# Recognition of a PF12512 family protein by a nanobody

The starting design was a 118-residue nanobody (VHH) modelled against a PF12512 family protein from Burkholderiaceae, whose sequence here may represent a single domain. All structures and binding effects described below were computed, and none was measured in a laboratory.

Target sequence: MNEYTITDIENAINYWRSRQAATDDFAVCPRARVLADVYGPMIYHQRERVDARNLTAEQNEAIGLALAQKELF

Starting nanobody: QVQLQESGGGLVQAGGSLRLSCAASAAIFRSYFMGWYRQAPGKERAAAAAAFPTGFTYAADSVKGRFTISRDNAKNTVYLQMNSLKPEDTAVYYCAAGFVLSSPPDYWGQGTQVTVSS

Backbone model:
């Protein structure tokens, strides 16, 4: 997949947050955090889509794993 | 329990200005978008403006150009500068912290009343 929608990014963030274990701080899953770096600019620039080729490997992995899990349900 | 502490509401005439403040813990401030939701009488609570830790901002179309949101990293505080206020801006304003705008925020302040008289 060469493109993700803003809904894909939101779903991926929510997926990783739902798997975050509680800690003594407000724990933020590293994968949810790296996706926030995609999400913020999309909101600011009113972009509905982002090209996967413009994302880091870590960002693409986080999105891909989250969306694959959603497909299995 | 970690709380959002907001202040700055009140009564103002149309065309006037107010500045809202919201202090948060360092952990919330560093990781969450922080912003302001508002609830007008008889309406659902809706996002007005938000600031992300990366510096990017969001503003609803109804307040663009009039409301400016900013972050003070030294004080872990977000500010909402509201200019050119209209009676339609009358609402309870809630500081909030979350991750995605399409989902409810994880943390809420107690709310502060803003009343704009004609």
């Amino acid at each position: 997949m060469n493109e993700y929608t803003i809904t894909d990014i939101e779903n991926a963030i929510n997926y990783w947050r739902s798997r975050q274990a509680a800690t003594d701080d407000f724990a933020v899953c590293p994968r949810a955090r790296v996706l926030a770096d995609v999400y913020g600019p999309m909101i600011y620039h009113q972009r509905e889509r982002v090209d996967a080729r413009n994302l880091t490997a870590e960002q693409n992995e986080a999105i891909g794993l989250a969306l694959a899990q959603k497909e299995l349900f | 329990q970690v709380q959002l502490q907001e202040s700055g509401g009140g009564l103002v005439q149309a065309g006037g200005s107010l500045r809202l403040s919201c202090a948060a813990s360092a952990a919330i401030f560093r990781s969450y978008f922080m912003g302001w939701y508002r609830q007008a009488p008889g309406k659902e609570r809706a996002a007005a403006a938000a600031a992300f830790p990366t510096g990017f901002t969001y503003a609803a179309d109804s307040v663009k150009g009039r409301f400016t949101i900013s972050r003070d990293n030294a004080k872990n505080t977000v500010y909402l500068q509201m200019n050119s206020l209209k009676p339609e801006d009358t609402a309870v304003y809630y500081c909030a912290a979350g991750f995605v705008l399409s989902s409810p925020p994880d943390y809420w302040g107690q709310g502060t009343q803003v009343t704009v008289s004609s």

Residues are numbered sequentially along each chain, not by an antibody scheme.

The nanobody sat against a mostly helical surface. In CDR2, F52, F56 and Y58 covered a patch formed by target Y39, G40, P41, I43 and Y44. In CDR3, F99, V100 and L101 made nonpolar contacts around target I13, V28, Y39 and I43, while S102, S103 and D106 paired with target E10, N14 and R17, respectively. In CDR1, S31 formed a hydrogen bond with target R33. Binder V2, A27, I28 and Y107 surrounded F26 in a target loop.

## Step 1: Y58D

With Y58D introduced in CDR2, the predicted affinity for the target fell. The tyrosine had rested against target I43, and the variant could not be placed reliably. Aspartate is short and charged, so it was probably a poor substitute beside a hydrocarbon side chain. The starting design remained the current lead.

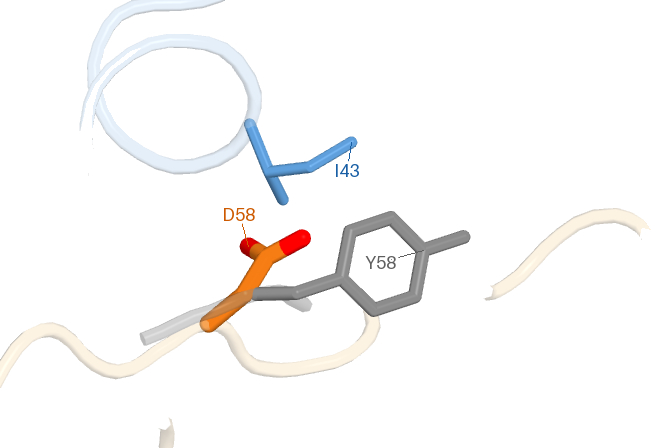
Y58D beside target I43, with the old side chain in gray, the new one in orange and the target's residues in blue. In every panel, a dashed line is a polar contact in that particular model; a bond that most other predictions lack is treated as absent in the text.

## Step 2: F52Y/F99V/S103G

The F52Y/F99V/S103G variant's predicted grip was looser than before, and it was set aside. Binder F52 had touched target Y39, G40 and I43, F99 had touched I13, R17 and V28, and S103 had hydrogen-bonded to N14. The mutations added a hydroxyl, shrank a hydrophobic group and removed a polar one. No dependable binding geometry emerged, and their effects could not be separated.

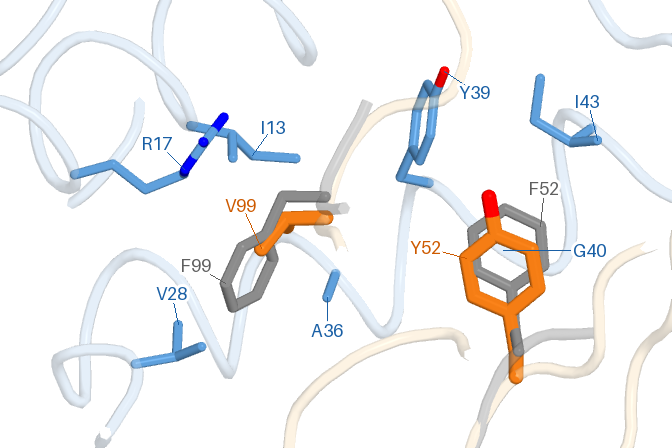
F99V and F52Y with target I13, R17, V28, Y39, G40 and I43.

## Step 3: V100T

Compared with the current lead, V100T in CDR3 was predicted to bind about equally well. Threonine kept valine's contacts with target E10, I13 and Y39. The two side chains share a branched shape, and this partly polar site appeared to tolerate a hydroxyl without rewarding it. Valine stayed.

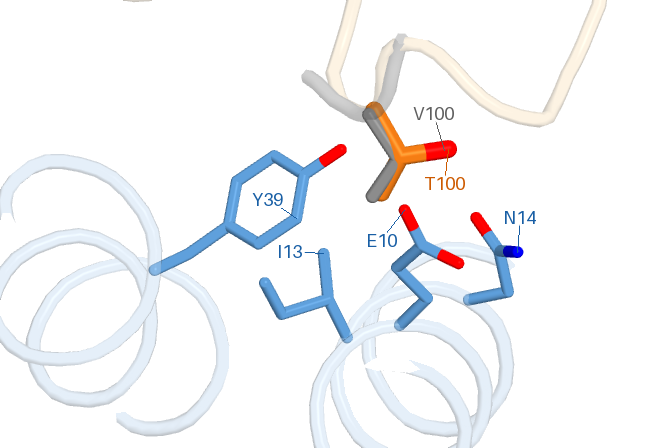
V100T among target E10, I13, N14 and Y39.

## Step 4: F52W

With F52W in CDR2, the predicted affinity rose sharply. Tryptophan met the same target residues as phenylalanine: Y39, G40 and I43. Glycine leaves a helix surface open to a flat ring, and the larger indole plausibly covered it more fully.

Elsewhere, binder F99 gained target A32 and A36, while I28 left target F26, V100 left target Y39, and S102 lost its hydrogen bond to target E10. The variant became the current lead.

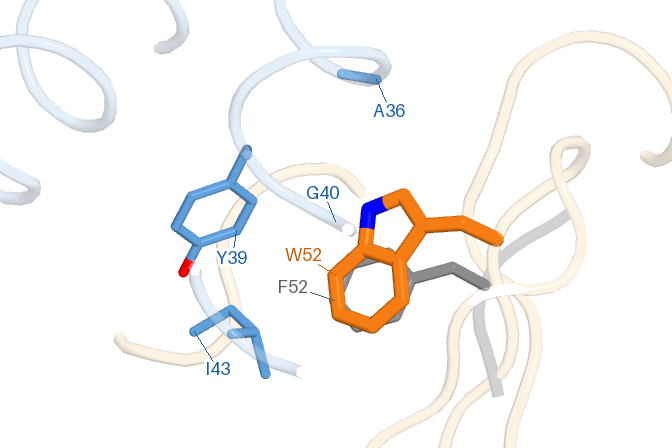
F52W against target A36, Y39, G40 and I43.

## Step 5: V100I/S103Q/Y107F

The V100I/S103Q/Y107F variant was predicted to hold the target less tightly and was not kept. Binder I100 retained target E10 and I13 but lacked the contact with N14 that valine made in the current lead. Q103 preserved the hydrogen bond to N14, and neither ring at binder position 107 touched the target consistently. These small differences did not clearly explain the decline.

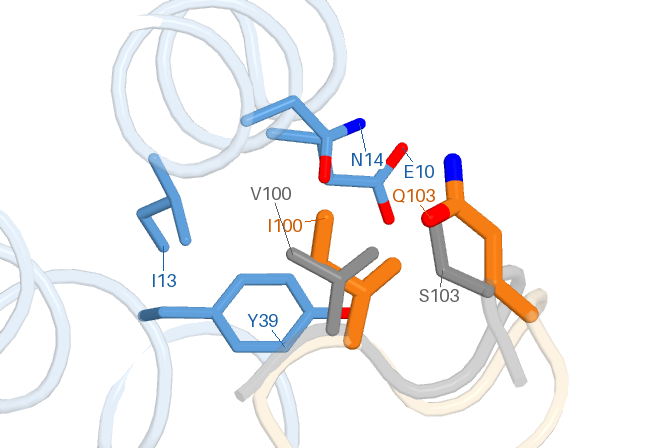
V100I and S103Q near target E10, I13, N14 and Y39.

## Step 6: S31D/F99L/Y107F

Against the current lead, S31D/F99L/Y107F was computed to bind better. Binder S31 had only grazed target V28 and R33. Aspartate lay against both, forming a salt bridge with R33 and a hydrogen bond to the V28 backbone, as suits a short carboxylate. L99 kept target I13 and R17 and exchanged A32 and A36 for V28, while F107 settled against target F26.

Binder Q3, A27 and Y32 also gained contacts with the target loop at D25 and F26. Closer engagement of that loop may explain the gain, though no mutation was isolated. All three were carried forward.

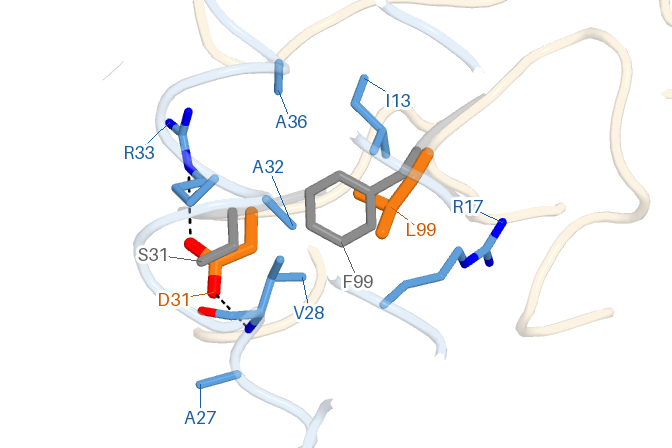
F99L and S31D with target I13, R17, V28, A32, R33 and A36.

## Step 7: L101F/S102R/S103R

With L101F/S102R/S103R introduced in CDR3, the predicted affinity dropped steeply. F101 kept the backbone hydrogen bond to target Y39 and the contact with I43, and now leaned on Y39 as well. R102 replaced serine's hydrogen bond to target E10, present again in the current lead, with a salt bridge and also bonded to T7. R103, however, lost the hydrogen bond to target N14.

That loss, or the cost of accommodating adjacent arginines, may have outweighed the new contacts. The variant was discarded.

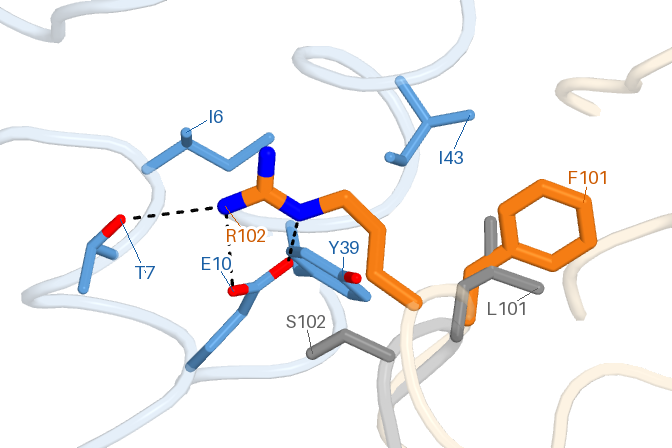
S102R and L101F beside target T7, E10, Y39 and I43.

## Step 8: F56S/T57Y/L99E

The modelled grip of F56S/T57Y/L99E was far looser, and the current lead stood. The variant had no well-defined position on the target. Serine removed the ring covering target G40, P41 and Y44, tyrosine enlarged a residue that had only brushed I43 and Y44, and glutamate brought charge toward I13 and V28. Although target R17 was nearby, the loss of hydrophobic cover in both CDR2 and CDR3 probably dominated.

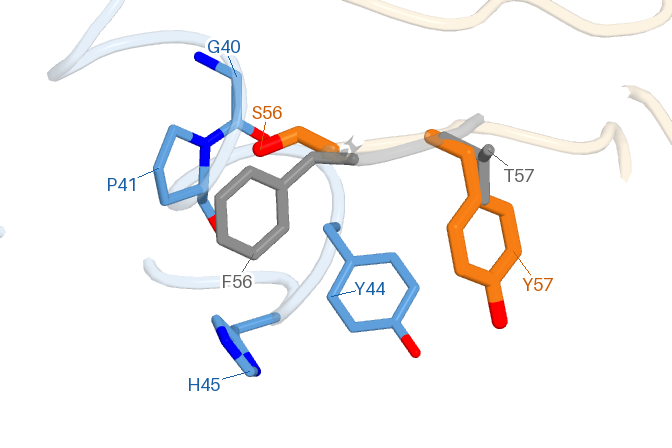
F56S and T57Y, laid onto the earlier design's pose, with target G40, P41, Y44 and H45.

## Step 9: D31I

Relative to the current lead, D31I in CDR1 was predicted to bind worse. Isoleucine still touched target V28 and R33 but could form neither the salt bridge nor the hydrogen bond to the backbone. Binder A27 also lost target D25. This single mutation suggested that the site valued polar pairing over nonpolar bulk, and aspartate was retained.

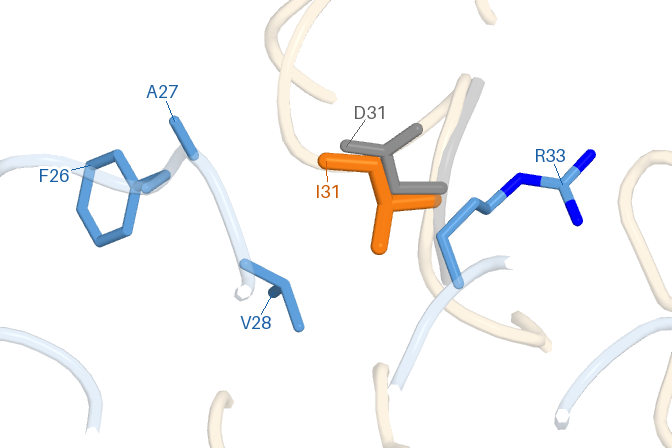
D31I near target F26, A27, V28 and R33.

## Step 10: W52F/F56Y/F107Y

With W52F/F56Y/F107Y, the computed affinity declined. Each aromatic residue kept its target partners, but binder A27 lost target D25, and binder R30 and Y32 lost hydrogen bonds involving target R33 and F26, respectively. Giving up tryptophan was a likely cause in light of step 4, although the added hydroxyls may have contributed. None of the mutations was kept.

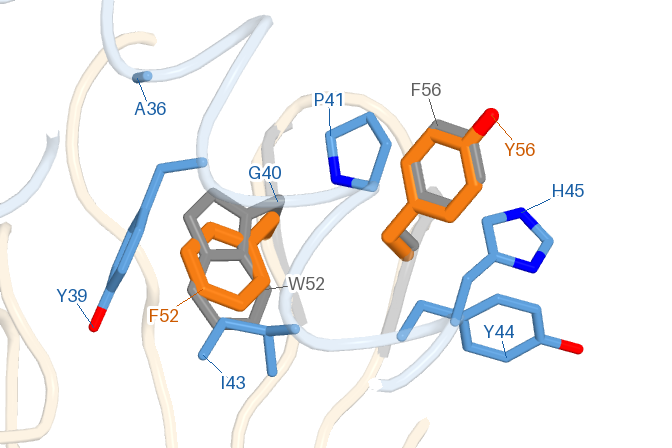
F56Y and W52F over target Y39, G40, P41, I43 and Y44.

## Step 11: V100I

The V100I variant's predicted grip was neither tighter nor looser. Isoleucine kept target E10 and I13 and reached N14, while binder S103 lost its hydrogen bond to that same asparagine. As with threonine, a modest change at this position seemed to matter little. The current lead kept valine.

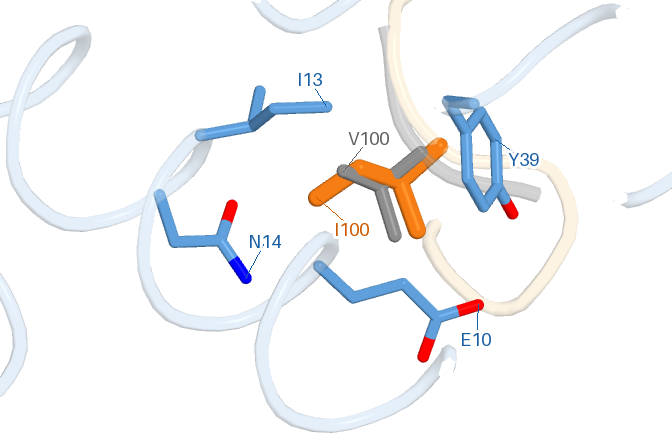
V100I among target E10, I13, N14 and Y39.

## Step 12: D31E/F56R/P104E

Measured against the current lead in the model, D31E/F56R/P104E bound far worse and was dropped. Its placement was too uncertain to assign contacts. E31 lengthened the acid that had paired with target R33, R56 put a flexible cation over target G40, P41 and Y44, and E104 replaced a loop-stiffening proline at the fringe of target R17. Any of these could have disturbed the fit.

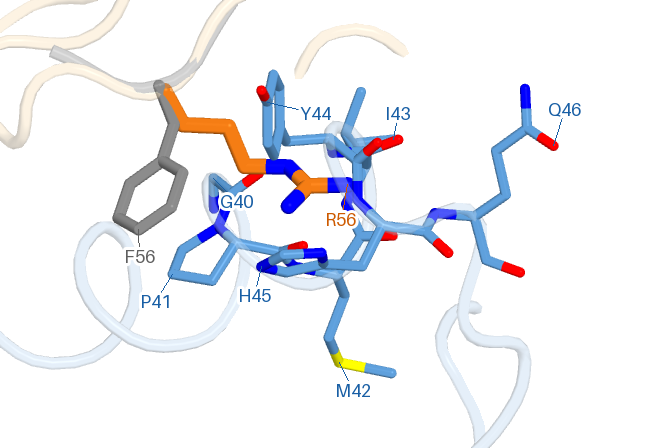
F56R, laid onto the earlier design's pose, with target G40, P41, I43, Y44 and H45.

## Step 13: T54N/S102A/S103Q

With T54N/S102A/S103Q introduced, the predicted affinity rose. In CDR2, N54 skimmed target D37, as threonine had, and also P41. In CDR3, A102 gave up the hydrogen bond to target E10, while Q103 maintained the one to N14. Binder A27, P53 and L101 gained contacts with target A27, R33 and Y39, respectively.

The mutated side chains added little directly, so the benefit may have come from how the loops settled. S103Q had also appeared in the weaker variant of step 5 and could not be credited alone. The combination became the current lead.

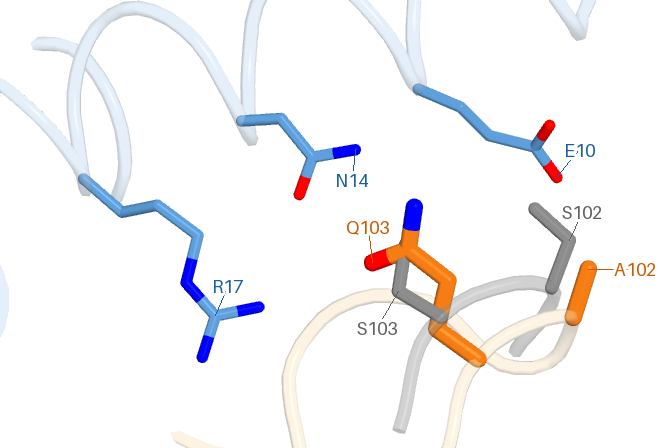
S103Q and S102A beside target E10, N14 and R17.

## Step 14: R30K/A102T/D106N

The R30K/A102T/D106N variant had a looser predicted grip and was not adopted. K30 preserved the backbone hydrogen bond to target R33, and T102 restored a hydrogen bond to target E10. Neutral N106, however, lost the salt bridge with target R17. Binder Q103 also lost its bond to target N14, and binder A27 and L101 lost their newly gained contacts. Regaining E10 apparently did not compensate.

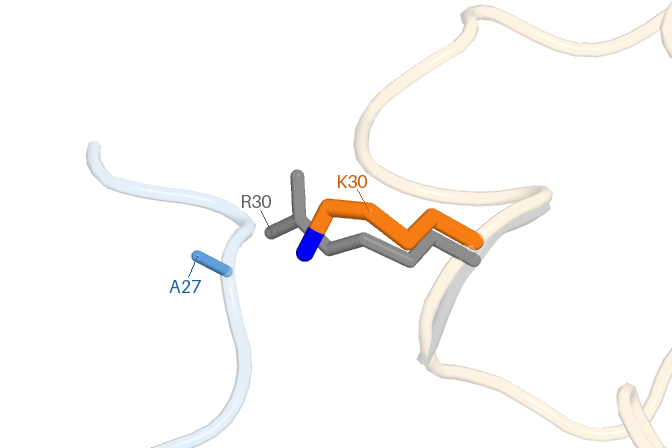
R30K shown with target A27.

## Step 15: F56V/Q103H/D106W

Compared with the current lead, F56V/Q103H/D106W was expected to bind far more weakly. The smaller V56 kept target G40 and Y44 but lost P41. H103 and W106 still touched target N14 and R17, but without the hydrogen bond and salt bridge. Binder Y32 gained a bond to R17, while R30 and P53 lost their hold on target R33. Mere contact seemed a poor replacement for matched polar groups, and the current lead was unchanged.

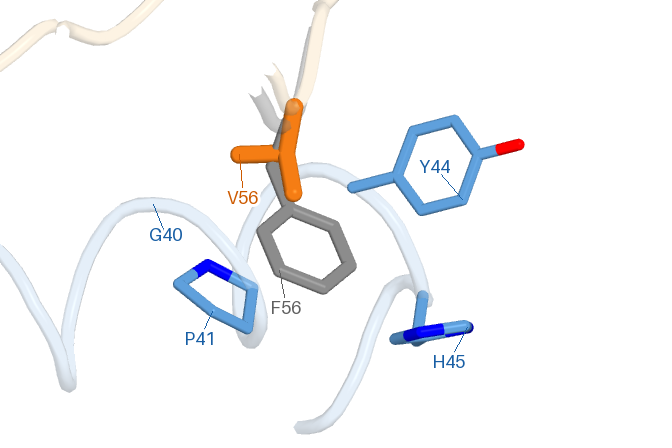
F56V against target G40, P41, Y44 and H45.

## Step 16: R30N/D31N/F56D

With R30N/D31N/F56D, the predicted affinity fell sharply. N30 kept the backbone hydrogen bond to target R33, but N31 lost both the salt bridge to R33 and the bond to the V28 backbone. D56 still touched target G40, P41 and Y44, probably at the cost of shielding a charge from water. Binder A27 and L99 also lost target A27 and I13, respectively. The variant was set aside.

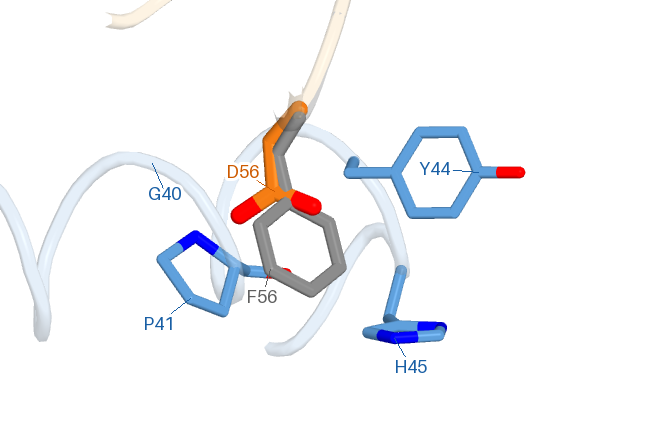
F56D over target G40, P41, Y44 and H45.

## Step 17: Y58R/D106R/F107L

The Y58R/D106R/F107L variant's computed grip was far looser, and it was not retained. No trustworthy arrangement of the complex was found. The mutations removed the rings beside target I43 and F26 and reversed the charge facing target R17. Repulsion and poorer nonpolar contact were both plausible causes.

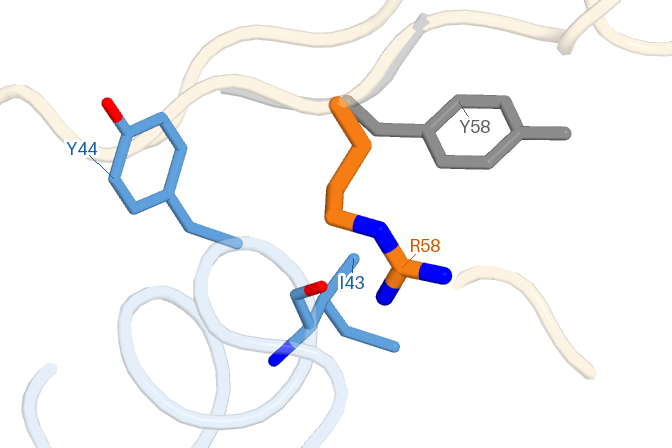
Y58R, laid onto the earlier design's pose, beside target I43 and Y44.

## The final design and the target's preferences

The best design was the lead from step 13, carrying S31D/F52W/T54N/F99L/S102A/S103Q/Y107F. It was predicted to bind far better than the starting nanobody, with a confidently modelled interface.

Final nanobody: QVQLQESGGGLVQAGGSLRLSCAASAAIFRDYFMGWYRQAPGKERAAAAAAWPNGFTYAADSVKGRFTISRDNAKNTVYLQMNSLKPEDTAVYYCAAGLVLAQPPDFWGQGTQVTVSS

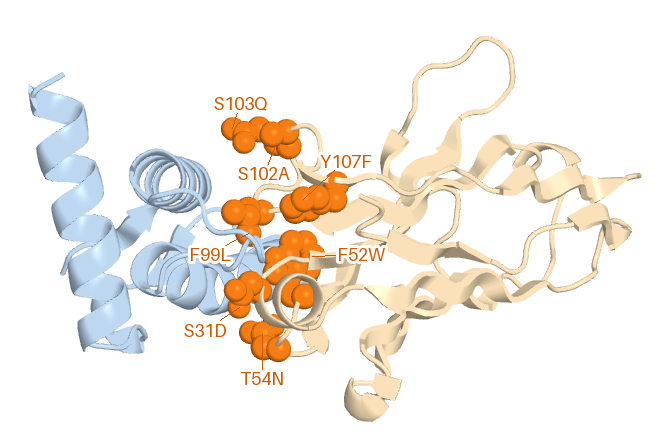
The whole final complex, with the target in pale blue, the binder in pale orange and the side chains that differ from the start as orange spheres.

The predictions favored aromatic cover from CDR2 over the target helix spanning Y39 to Y44: tryptophan at binder position 52, phenylalanine at 56 and tyrosine at 58. Tryptophan gave the clearest individual gain. Every replacement of F56 fared worse, although always alongside other mutations.

Around this patch, they favored aspartate at binder 31 for target R33 and the V28 backbone, aspartate at 106 for target R17, and a neutral hydrogen-bonding side chain at 103 for target N14. The evidence for the last two came only from combined mutations. Leucines at binder 99 and 101 and phenylalanine at 107 supplied nonpolar contact with target I13, I43 and F26, respectively. Binder position 100 tolerated threonine or isoleucine, and 102 did not need a hydrogen bond to target E10.

The predictions argued against putting small or charged residues in place of the CDR2 rings, removing the acids that faced the target's arginines, or crowding CDR3 with arginine for the sake of a new salt bridge.